Engineer: The site on this single-stranded DNA-binding protein from Fructobacillus fructosus mixes aromatic rings on a helix with aliphatic side chains, backbone groups and charges on neighbouring strands. How does a nanobody cover the greasy parts while satisfying the polar ones?

The target is: MINRVVLTGRLTKDVEVRYTQSGVAVGSFNLAVQRPFKDANGERESDFINAVIWRKAAENFANFTGKGALVAIEGRLQTRN

The starting nanobody is: QVKLEESGGGLVQAGRSLRLSCAASEHTSRIYAMGWFRQAPGKERESVAVINLLEGSTSYADSVKGRFTISRDNAKKTLYLQMNSLKPEDTAVYYCAAEYLDGGVQFSWGQGTQVTVSS

Backbone model:
């Protein structure tokens, strides 16, 4: 089944890198994605998307980016309780 | 896969300048950030300078601000690091890196170029 998300947006904070008991890197971040249209007040709202990136890519992503950085990501949509 | 090739490293006296270059392969339109990283013996690799290709903004490590300048020649698809007022503490292997999308967020690293700054 097709499940693909491609976004550009700004990090709301630095990527948080944590490690599992087995030593796997997990990077958590939140992305502000601006909507393509203005609201009734003439302002563009943002959607705030929580995301997770794994392993070496997590460490690299954290080292390349920081709060407020404009980034591009590609991944899979997932729900969590 | 993006391929990166660094050049311009060498031995240089403290206080002098050096310019590093990094040539990127054919997938430049999919690259959205590039940077220079360095690793000194016995230390972890650290970010030196990053250029965001989506908006053109740059960032620098505190230790190099005002001395180093990252830039990119889009026509030649080449990333540069101008290193002025070099210090012995800048001695390291310098790596070019690129961040791009290809079925996910991907990273490519060059093989590194040695910069040695003598007193």
């Amino acid at each position: 089944m097709i499940n693909r998300v491609v976004l550009t947006g700004r990090l709301t904070k630095d990527v948080e890198v944590r490690y599992t008991q087995s030593g796997v890197a997990v990077g958590s971040f939140n992305l502000a994605v601006q909507r393509p249209f203005k609201d009734a007040n003439g302002e563009r709202e943002s959607d705030f998307i929580n995301a997770v990136i794994w392993r070496k890519a997590a460490e690299n992503f954290a080292n390349f980016t920081g709060k407020g950085a404009l980034v591009a990501i590609e991944g899979r949509l997932q729900t969590r309780n | 896969q993006v391929k990166l090739e660094e050049s311009g490293g060498g031995l240089v006296q403290a206080g002098r300048s050096l310019r590093l270059s990094c040539a990127a392969s054919e997938h430049t339109s999919r690259i959205y950030a590039m940077g220079w990283f360095r690793q000194a013996p016995g230390k972890e690799r650290e970010s030196v300078a990053v250029i965001n290709l989506l908006e053109g903004s740059t960032s620098y490590a505190d230790s190099v601000k005002g001395r180093f300048t990252i830039s990119r020649d889009n026509a030649k698809k080449t990333l540069y690091l101008q290193m002025n007022s070099l210090k012995p503490e800048d001695t390291a292997v310098y790596y070019c890196a690129a961040e791009y999308l290809d079925g996910g967020v991907q990273f490519s690293w060059g093989q590194g170029t040695q910069v040695t700054v003598s007193s």

Analyst: Numbering runs sequentially along each chain, with no antibody scheme. The nanobody's CDR3 spans the target's helix, around Phe61 and Phe64, and its strand from Ala72 to Glu74, while CDR2 meets target Leu70 and Arg10. Every structure and binding outcome here is computed, and none has been checked by experiment.

Engineer: Would the Y32M variant hurt the binder's grip on the target?

Analyst: No, it is predicted to improve it. In CDR1, methionine rests against target Ala72 just as tyrosine does. A flexible chain may settle more easily there, but the contacts don't explain the gain. This variant becomes the current lead.

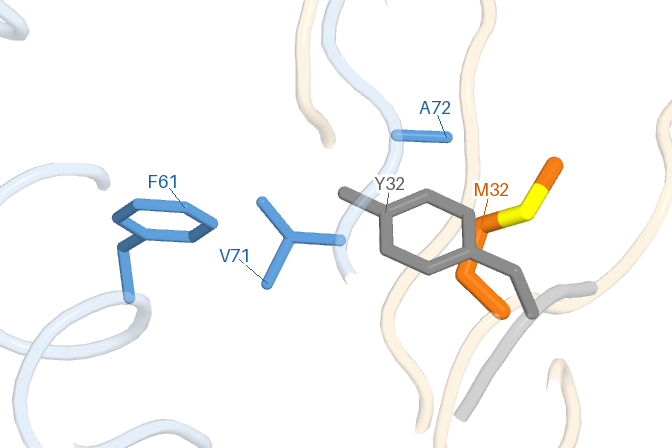
Y32M near target Phe61, Val71 and Ala72, with the old side chain gray, the new one orange and target residues blue. Only one of the repeated predictions is pictured each time, with dashes for its possible hydrogen bonds; a bond that most other predictions lack is treated as absent in the text.

Engineer: How does V50L/E99Y/V105I look for binding?

Analyst: Promising: predicted binding improves. Leu50 in CDR2 keeps valine's contact with target Phe64. In CDR3, Tyr99 lies against target Phe61 and Phe64, as glutamate does, and adds a hydrogen bond to the Ala72 backbone. Ile105 retains target Ile53 and Ile73 and also reaches Phe61. Replacing a charge beside aromatic rings and filling more space both plausibly help, though the credit is shared. All three mutations join the current lead.

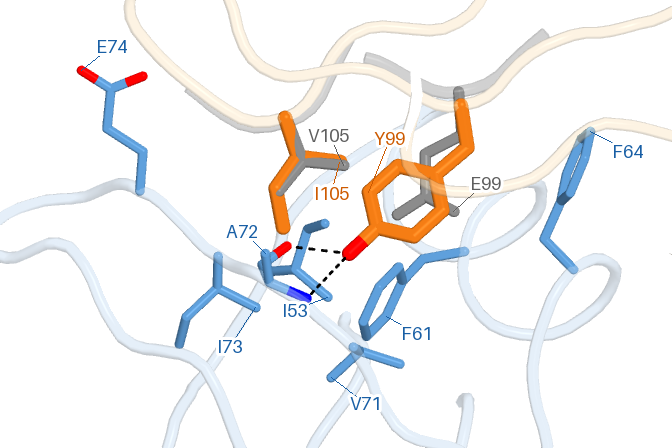
V105I and E99Y among target Ile53, Phe61, Phe64, Ala72 and Ile73.

Engineer: I'm planning to introduce F107G. What happens to binding?

Analyst: Predicted binding decreases. The binder's Phe107, in CDR3, covers Ala57, Asn60, Phe61 and Phe64 on the target helix, whereas glycine only grazes Asn60. Binder Leu54 picks up target Ala72, and framework Trp109 gains a hydrogen bond to target Asn60, but apparently neither makes up for the missing ring.

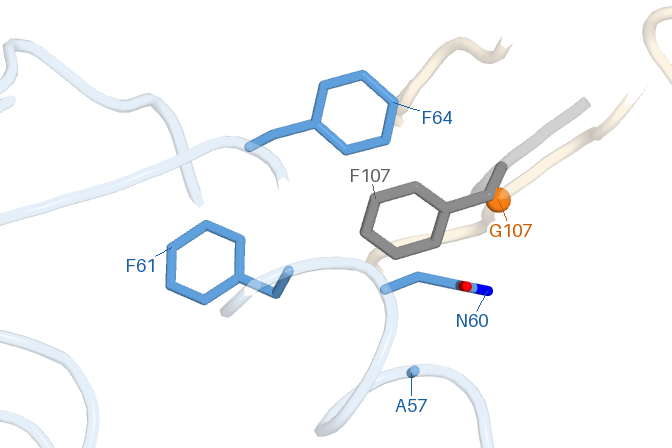
F107G beside target Ala57, Asn60, Phe61 and Phe64.

Engineer: Does A97F/D102R/G103R reduce the binder's affinity for the target?

Analyst: Yes, predicted affinity falls sharply. Within CDR3, Phe97 still meets target Phe64, Arg102 stays marginal to target Glu74, and Arg103 keeps the backbone hydrogen bond to it. Neither arginine gains a salt bridge. Binder Trp109 gains target Phe64, but binder Ala33 and Leu50 lose it, and framework Phe37 loses target Asn63. The bulky Phe97 may be crowding out its neighbours, though it isn't tested alone.

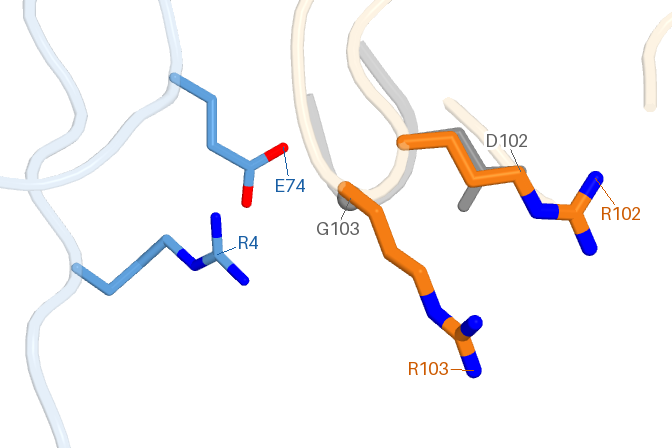
G103R and D102R near target Arg4 and Glu74.

Engineer: What does L101I/G104A/F107Y do to binding?

Analyst: It weakens predicted binding considerably. The binder's Leu101 runs along target Ala72, Ile73 and Glu74, while isoleucine keeps only Ala72. The backbone hydrogen bonds from binder positions 103 and 104 to Glu74 disappear, and binder Ile105 loses target Ile53 and Phe61. Tyr107 keeps its helix contacts and adds a hydrogen bond to the Phe61 backbone, yet the tip of CDR3 seems to loosen.

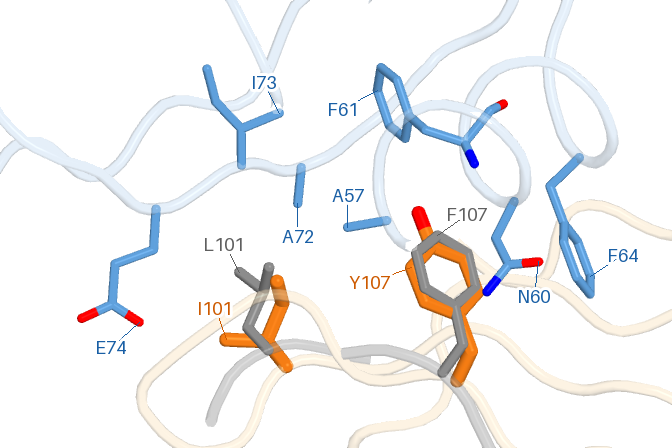
F107Y and L101I with target Asn60, Phe61, Phe64, Ala72, Ile73 and Glu74.

Engineer: True or false: I105F would boost the binder's affinity for the target.

Analyst: False; predicted affinity goes down a long way. Phenylalanine touches the same target residues as isoleucine, Ile53, Phe61 and Ile73, but binder Gly103 loses its backbone hydrogen bond to target Glu74. I infer that the ring is too bulky for this spot and shifts the loop.

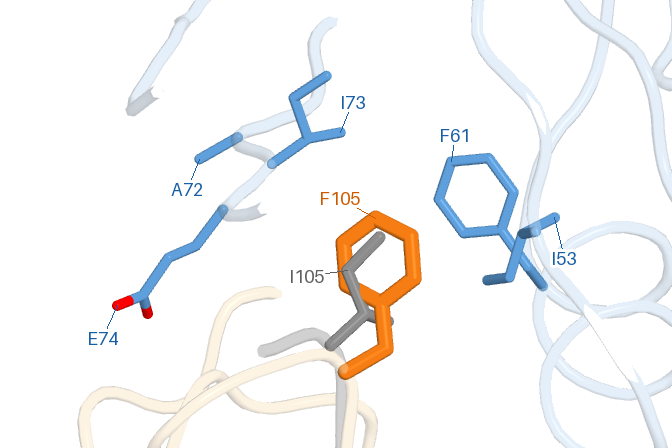
I105F among target Ile53, Phe61, Ile73 and Glu74.

Engineer: Would E55V/L101F/G103Y hurt the grip?

Analyst: Yes, the predicted loss is severe, and the binder has no reliable placement. Valine removes the charge that pairs CDR2's Glu55 with target Arg10, while rings replace Leu101 and Gly103, which sit close against the strand carrying target Glu74. Any of these could be responsible.

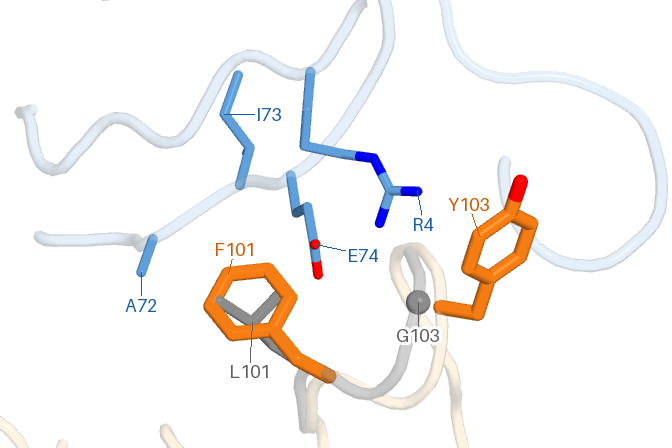
L101F and G103Y near target Arg4, Ala72, Ile73 and Glu74.

Engineer: How does L50V/Y99F/I105A look?

Analyst: Poor; predicted binding deteriorates badly. Val50 still touches target Phe64. Phe99 keeps target Phe61 and Phe64 but, lacking a hydroxyl, loses the hydrogen bond to the Ala72 backbone. Ala105 gives up isoleucine's packing and merely brushes target Ile53 and Ala57. The lost bond and the underfilled hydrophobic patch probably both matter.

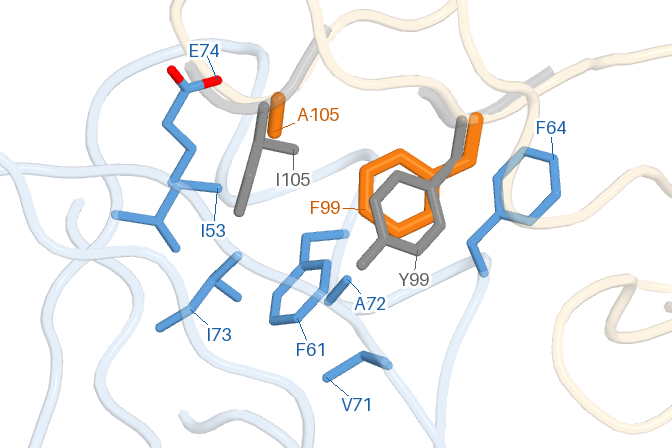
Y99F and I105A with target Ile53, Phe61, Phe64, Ala72 and Ile73.

Engineer: Suppose I introduce A33I/G104K/F107Q. What happens?

Analyst: Predicted binding drops steeply, with no trustworthy arrangement of the complex. In the current lead, CDR1's Ala33 touches target Phe64, Gly104 bonds through its backbone to target Glu74, and Phe107 covers the helix. A branched chain, a long charged one and a polar amide disturb all these places at once, so the cause stays open.

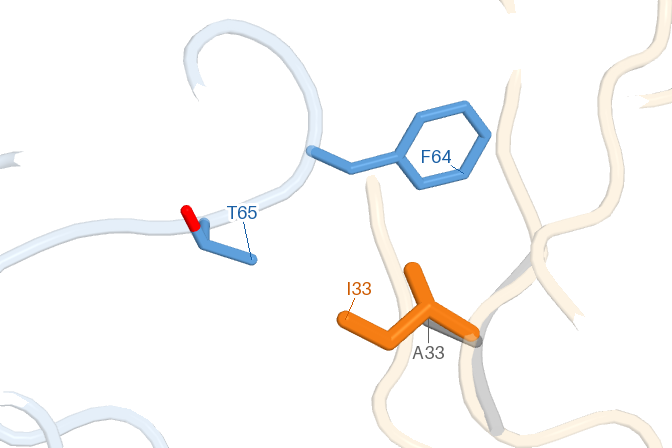
A33I near target Phe64 and Thr65, with the variant laid onto the earlier design's pose.

Engineer: Does G103R/I105W/F107Q reduce affinity?

Analyst: Yes, predicted affinity decreases greatly, and the binding geometry is again uncertain. Tryptophan is larger than the phenylalanine that already fares badly at binder position 105, and glutamine takes the ring away from the target helix. Arginine at 103 can keep the backbone bond to target Glu74, as it does in an earlier variant, but may still strain the loop.

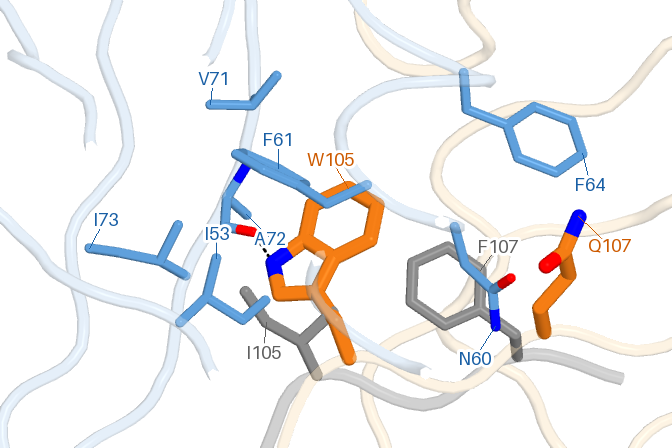
I105W and F107Q among target Ile53, Asn60, Phe61, Phe64 and Ile73.

Engineer: What does S29F/M32Y/A33M do?

Analyst: It strengthens predicted binding. In CDR1, position 29 makes no steady target contact before or after, the restored Tyr32 still meets target Ala72, and Met33 takes over alanine's contact with target Phe64. Binder Leu54 gains Ala72, and Trp109 gains Phe64. Methionine may enclose that ring more fully, but this isn't isolated, and the gain needn't mean tyrosine is preferable at 32. All three mutations carry into the current lead.

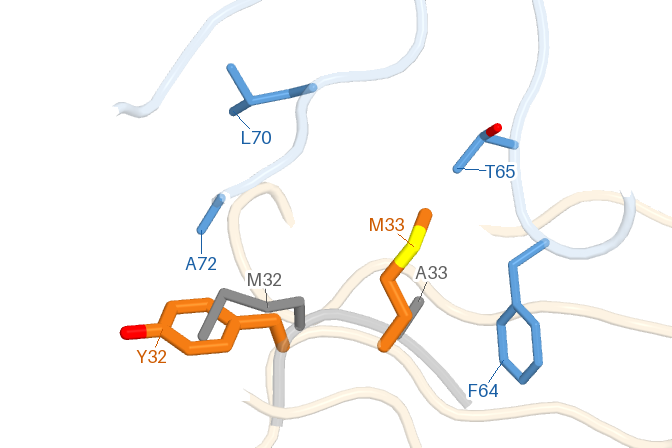
A33M and M32Y near target Phe64, Thr65, Leu70 and Ala72.

Engineer: True or false: L54F would boost affinity.

Analyst: False; predicted affinity goes down heavily. In CDR2, phenylalanine keeps leucine's contacts with target Leu70, Val71 and Ala72, and even adds Thr8. The contacts don't account for the loss. A rigid ring may simply fit awkwardly against these strands.

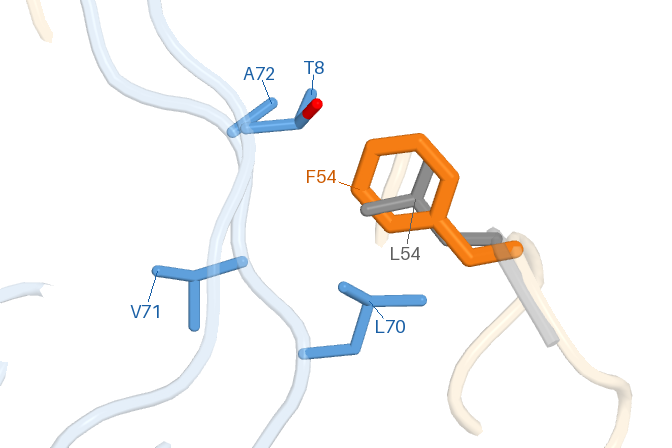
L54F over target Thr8, Leu70, Val71 and Ala72.

Engineer: Would Y99V hurt the grip?

Analyst: Yes, it is expected to weaken binding. Valine keeps target Phe64 but loses Phe61 and the hydrogen bond to the Ala72 backbone. Binder Phe37, Leu54 and Trp109 also lose target Asn63, Ala72 and Asn60, respectively. This suggests tyrosine ties helix to strand and helps seat the wider interface.

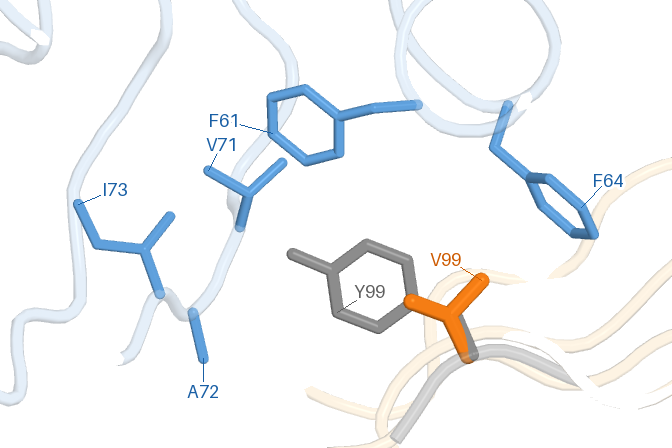
Y99V with target Phe61, Phe64 and Ala72.

Engineer: How does M33Q/T58I/D102S look?

Analyst: Poor; predicted binding deteriorates. Gln33 still touches target Phe64, position 58 in CDR2 has no steady contact either way, and Ser102, like aspartate, only skims target Glu74. Binder Leu54 loses target Ala72. An amide may suit Phe64 less well than methionine's nonpolar chain, but the other mutations could contribute.

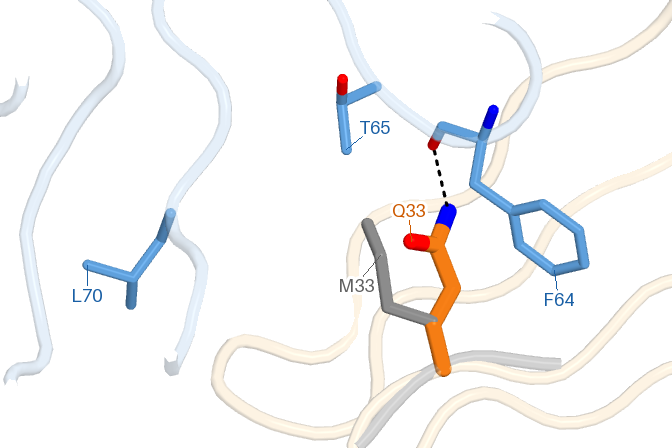
M33Q beside target Phe64, Thr65 and Leu70.

Engineer: I'm planning to introduce L54I/Y99E/I105V. What happens to binding?

Analyst: Predicted binding decreases. Ile54 keeps leucine's contacts, but Glu99 leaves target Phe61 and Phe64 and hardly reaches Ala72, while Val105 also loses Phe61. Binder Met33 gains target Thr65 and Asp102 gains a backbone hydrogen bond to target Glu74, while Phe37 loses target Asn63. Returning 99 and 105 to their starting residues probably leaves Phe61 poorly covered.

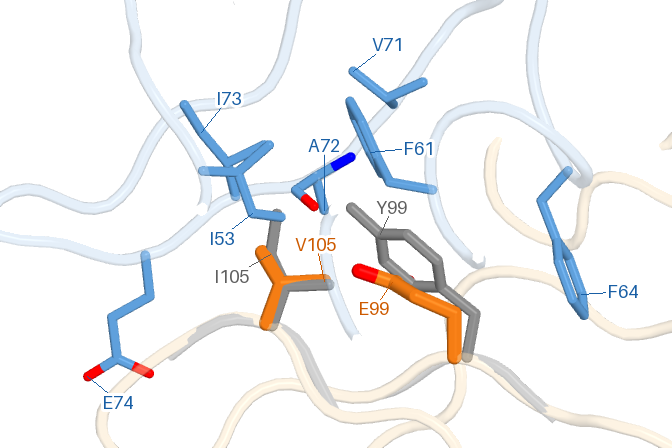
I105V and Y99E among target Ile53, Phe61, Phe64, Ala72 and Ile73.

Engineer: Does F107Y alone reduce affinity?

Analyst: Yes, predicted affinity decreases sharply. Tyrosine keeps target Asn60, Phe61 and Phe64 and hydrogen-bonds to the Phe61 backbone, but loses Ala57. Target Ala72 gains packing from binder Tyr99 and loses it from Leu54. These shifts look modest for such a drop. Perhaps accommodating the hydroxyl moves the ring and costs more than the new bond returns.

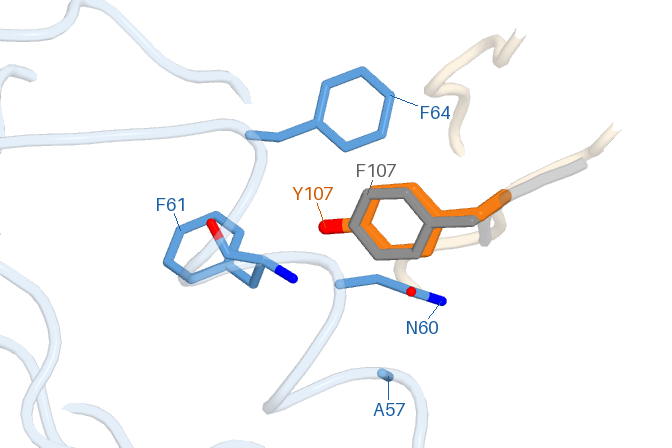
F107Y against target Ala57, Asn60, Phe61 and Phe64.

Engineer: What does L54V/G103K/F107Q do?

Analyst: It weakens predicted binding greatly and leaves no dependable docking position. Valine shortens the side chain lying over target Leu70, Val71 and Ala72, lysine replaces a glycine beside target Glu74, and glutamine removes the ring from the helix. Each variant with F107Q behaves this way, though each also changes a CDR3 glycine.

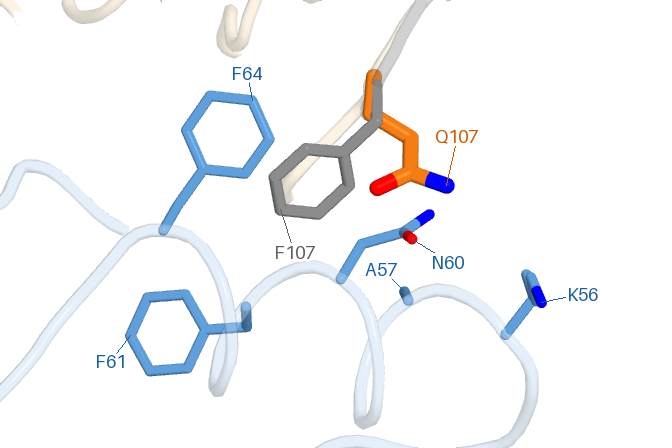
F107Q near target Ala57, Asn60, Phe61 and Phe64, with the variant laid onto the earlier design's pose.

Engineer: True or false: E55Q/Y99L/G104F would boost affinity.

Analyst: False; predicted affinity plunges, and the complex cannot be placed with confidence. Gln55 lacks the charge for a salt bridge to target Arg10, and Leu99 lacks a hydroxyl for the target Ala72 backbone. Phe104 adds bulk where glycine's backbone approaches target Glu74. Their separate costs are unknown.

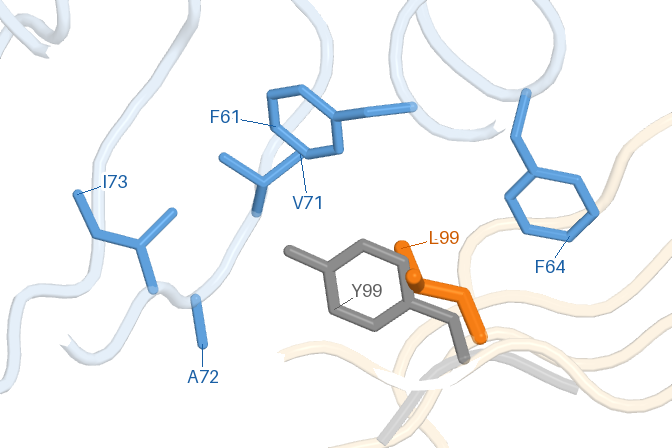
Y99L with target Phe61, Phe64 and Ala72.

Engineer: Would E55L/G104F/I105S hurt the grip?

Analyst: Yes, it is predicted to weaken binding drastically, again without a credible bound structure. Leu55 cannot pair with target Arg10, Phe104 may distort the loop near target Glu74, and Ser105 offers a small polar group to the target's greasy Ile53, Phe61 and Ile73. The current lead stands.

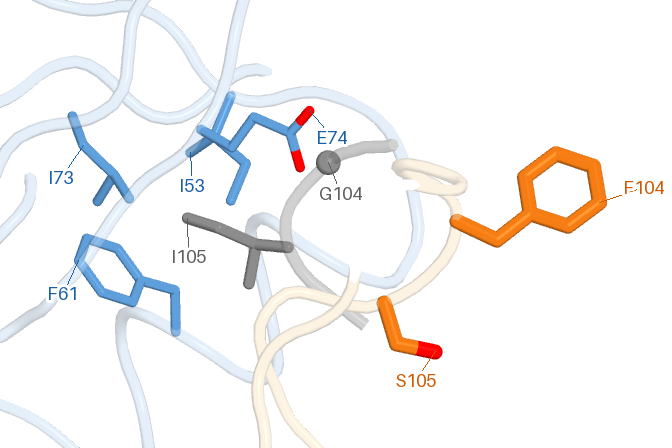
I105S and G104F near target Ile53, Phe61, Ile73 and Glu74.

Engineer: Which design comes out best overall?

Analyst: The one carrying S29F/A33M/V50L/E99Y/V105I relative to the start. Its predicted binding is far better, and its modelled interface is confident.

Its sequence is: QVKLEESGGGLVQAGRSLRLSCAASEHTFRIYMMGWFRQAPGKERESVALINLLEGSTSYADSVKGRFTISRDNAKKTLYLQMNSLKPEDTAVYYCAAYYLDGGIQFSWGQGTQVTVSS

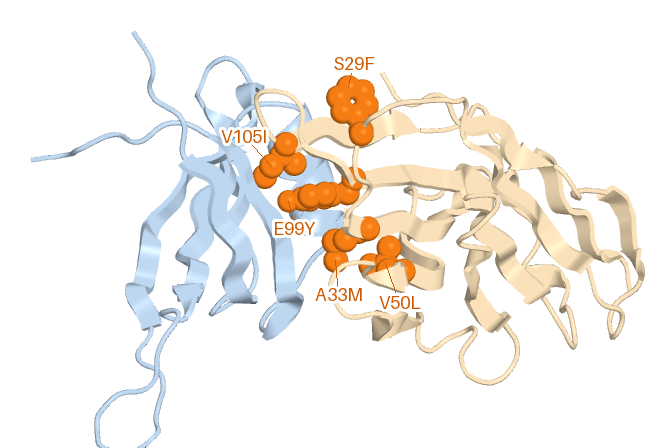
The whole final complex, with the target pale blue, the binder pale orange and side chains that differ from the start as orange spheres.

Engineer: So what does this target want from a binder?

Analyst: The predictions favor closely fitted hydrophobic cover around target Phe61 and Phe64. Single mutations give the clearest support for binder Phe107 on the helix, Tyr99 linking those rings to the Ala72 backbone, Ile105 among Ile53, Phe61 and Ile73, and Leu54 along the strand. Met33 and Leu50 also appear to suit Phe64, though they arrive in combinations.

With similar caution, the predictions favor keeping binder Ala97 small, Leu101 along the strand, glycines at 103 and 104 beside target Glu74, and Glu55 paired with target Arg10. They argue against rings at 54 or 105, shrinking 99 or 105, and either removing the ring at 107 or adding a hydroxyl to it. An extra contact or hydrogen bond can accompany much weaker predicted binding, so judge each side chain by how the whole interface fits around it.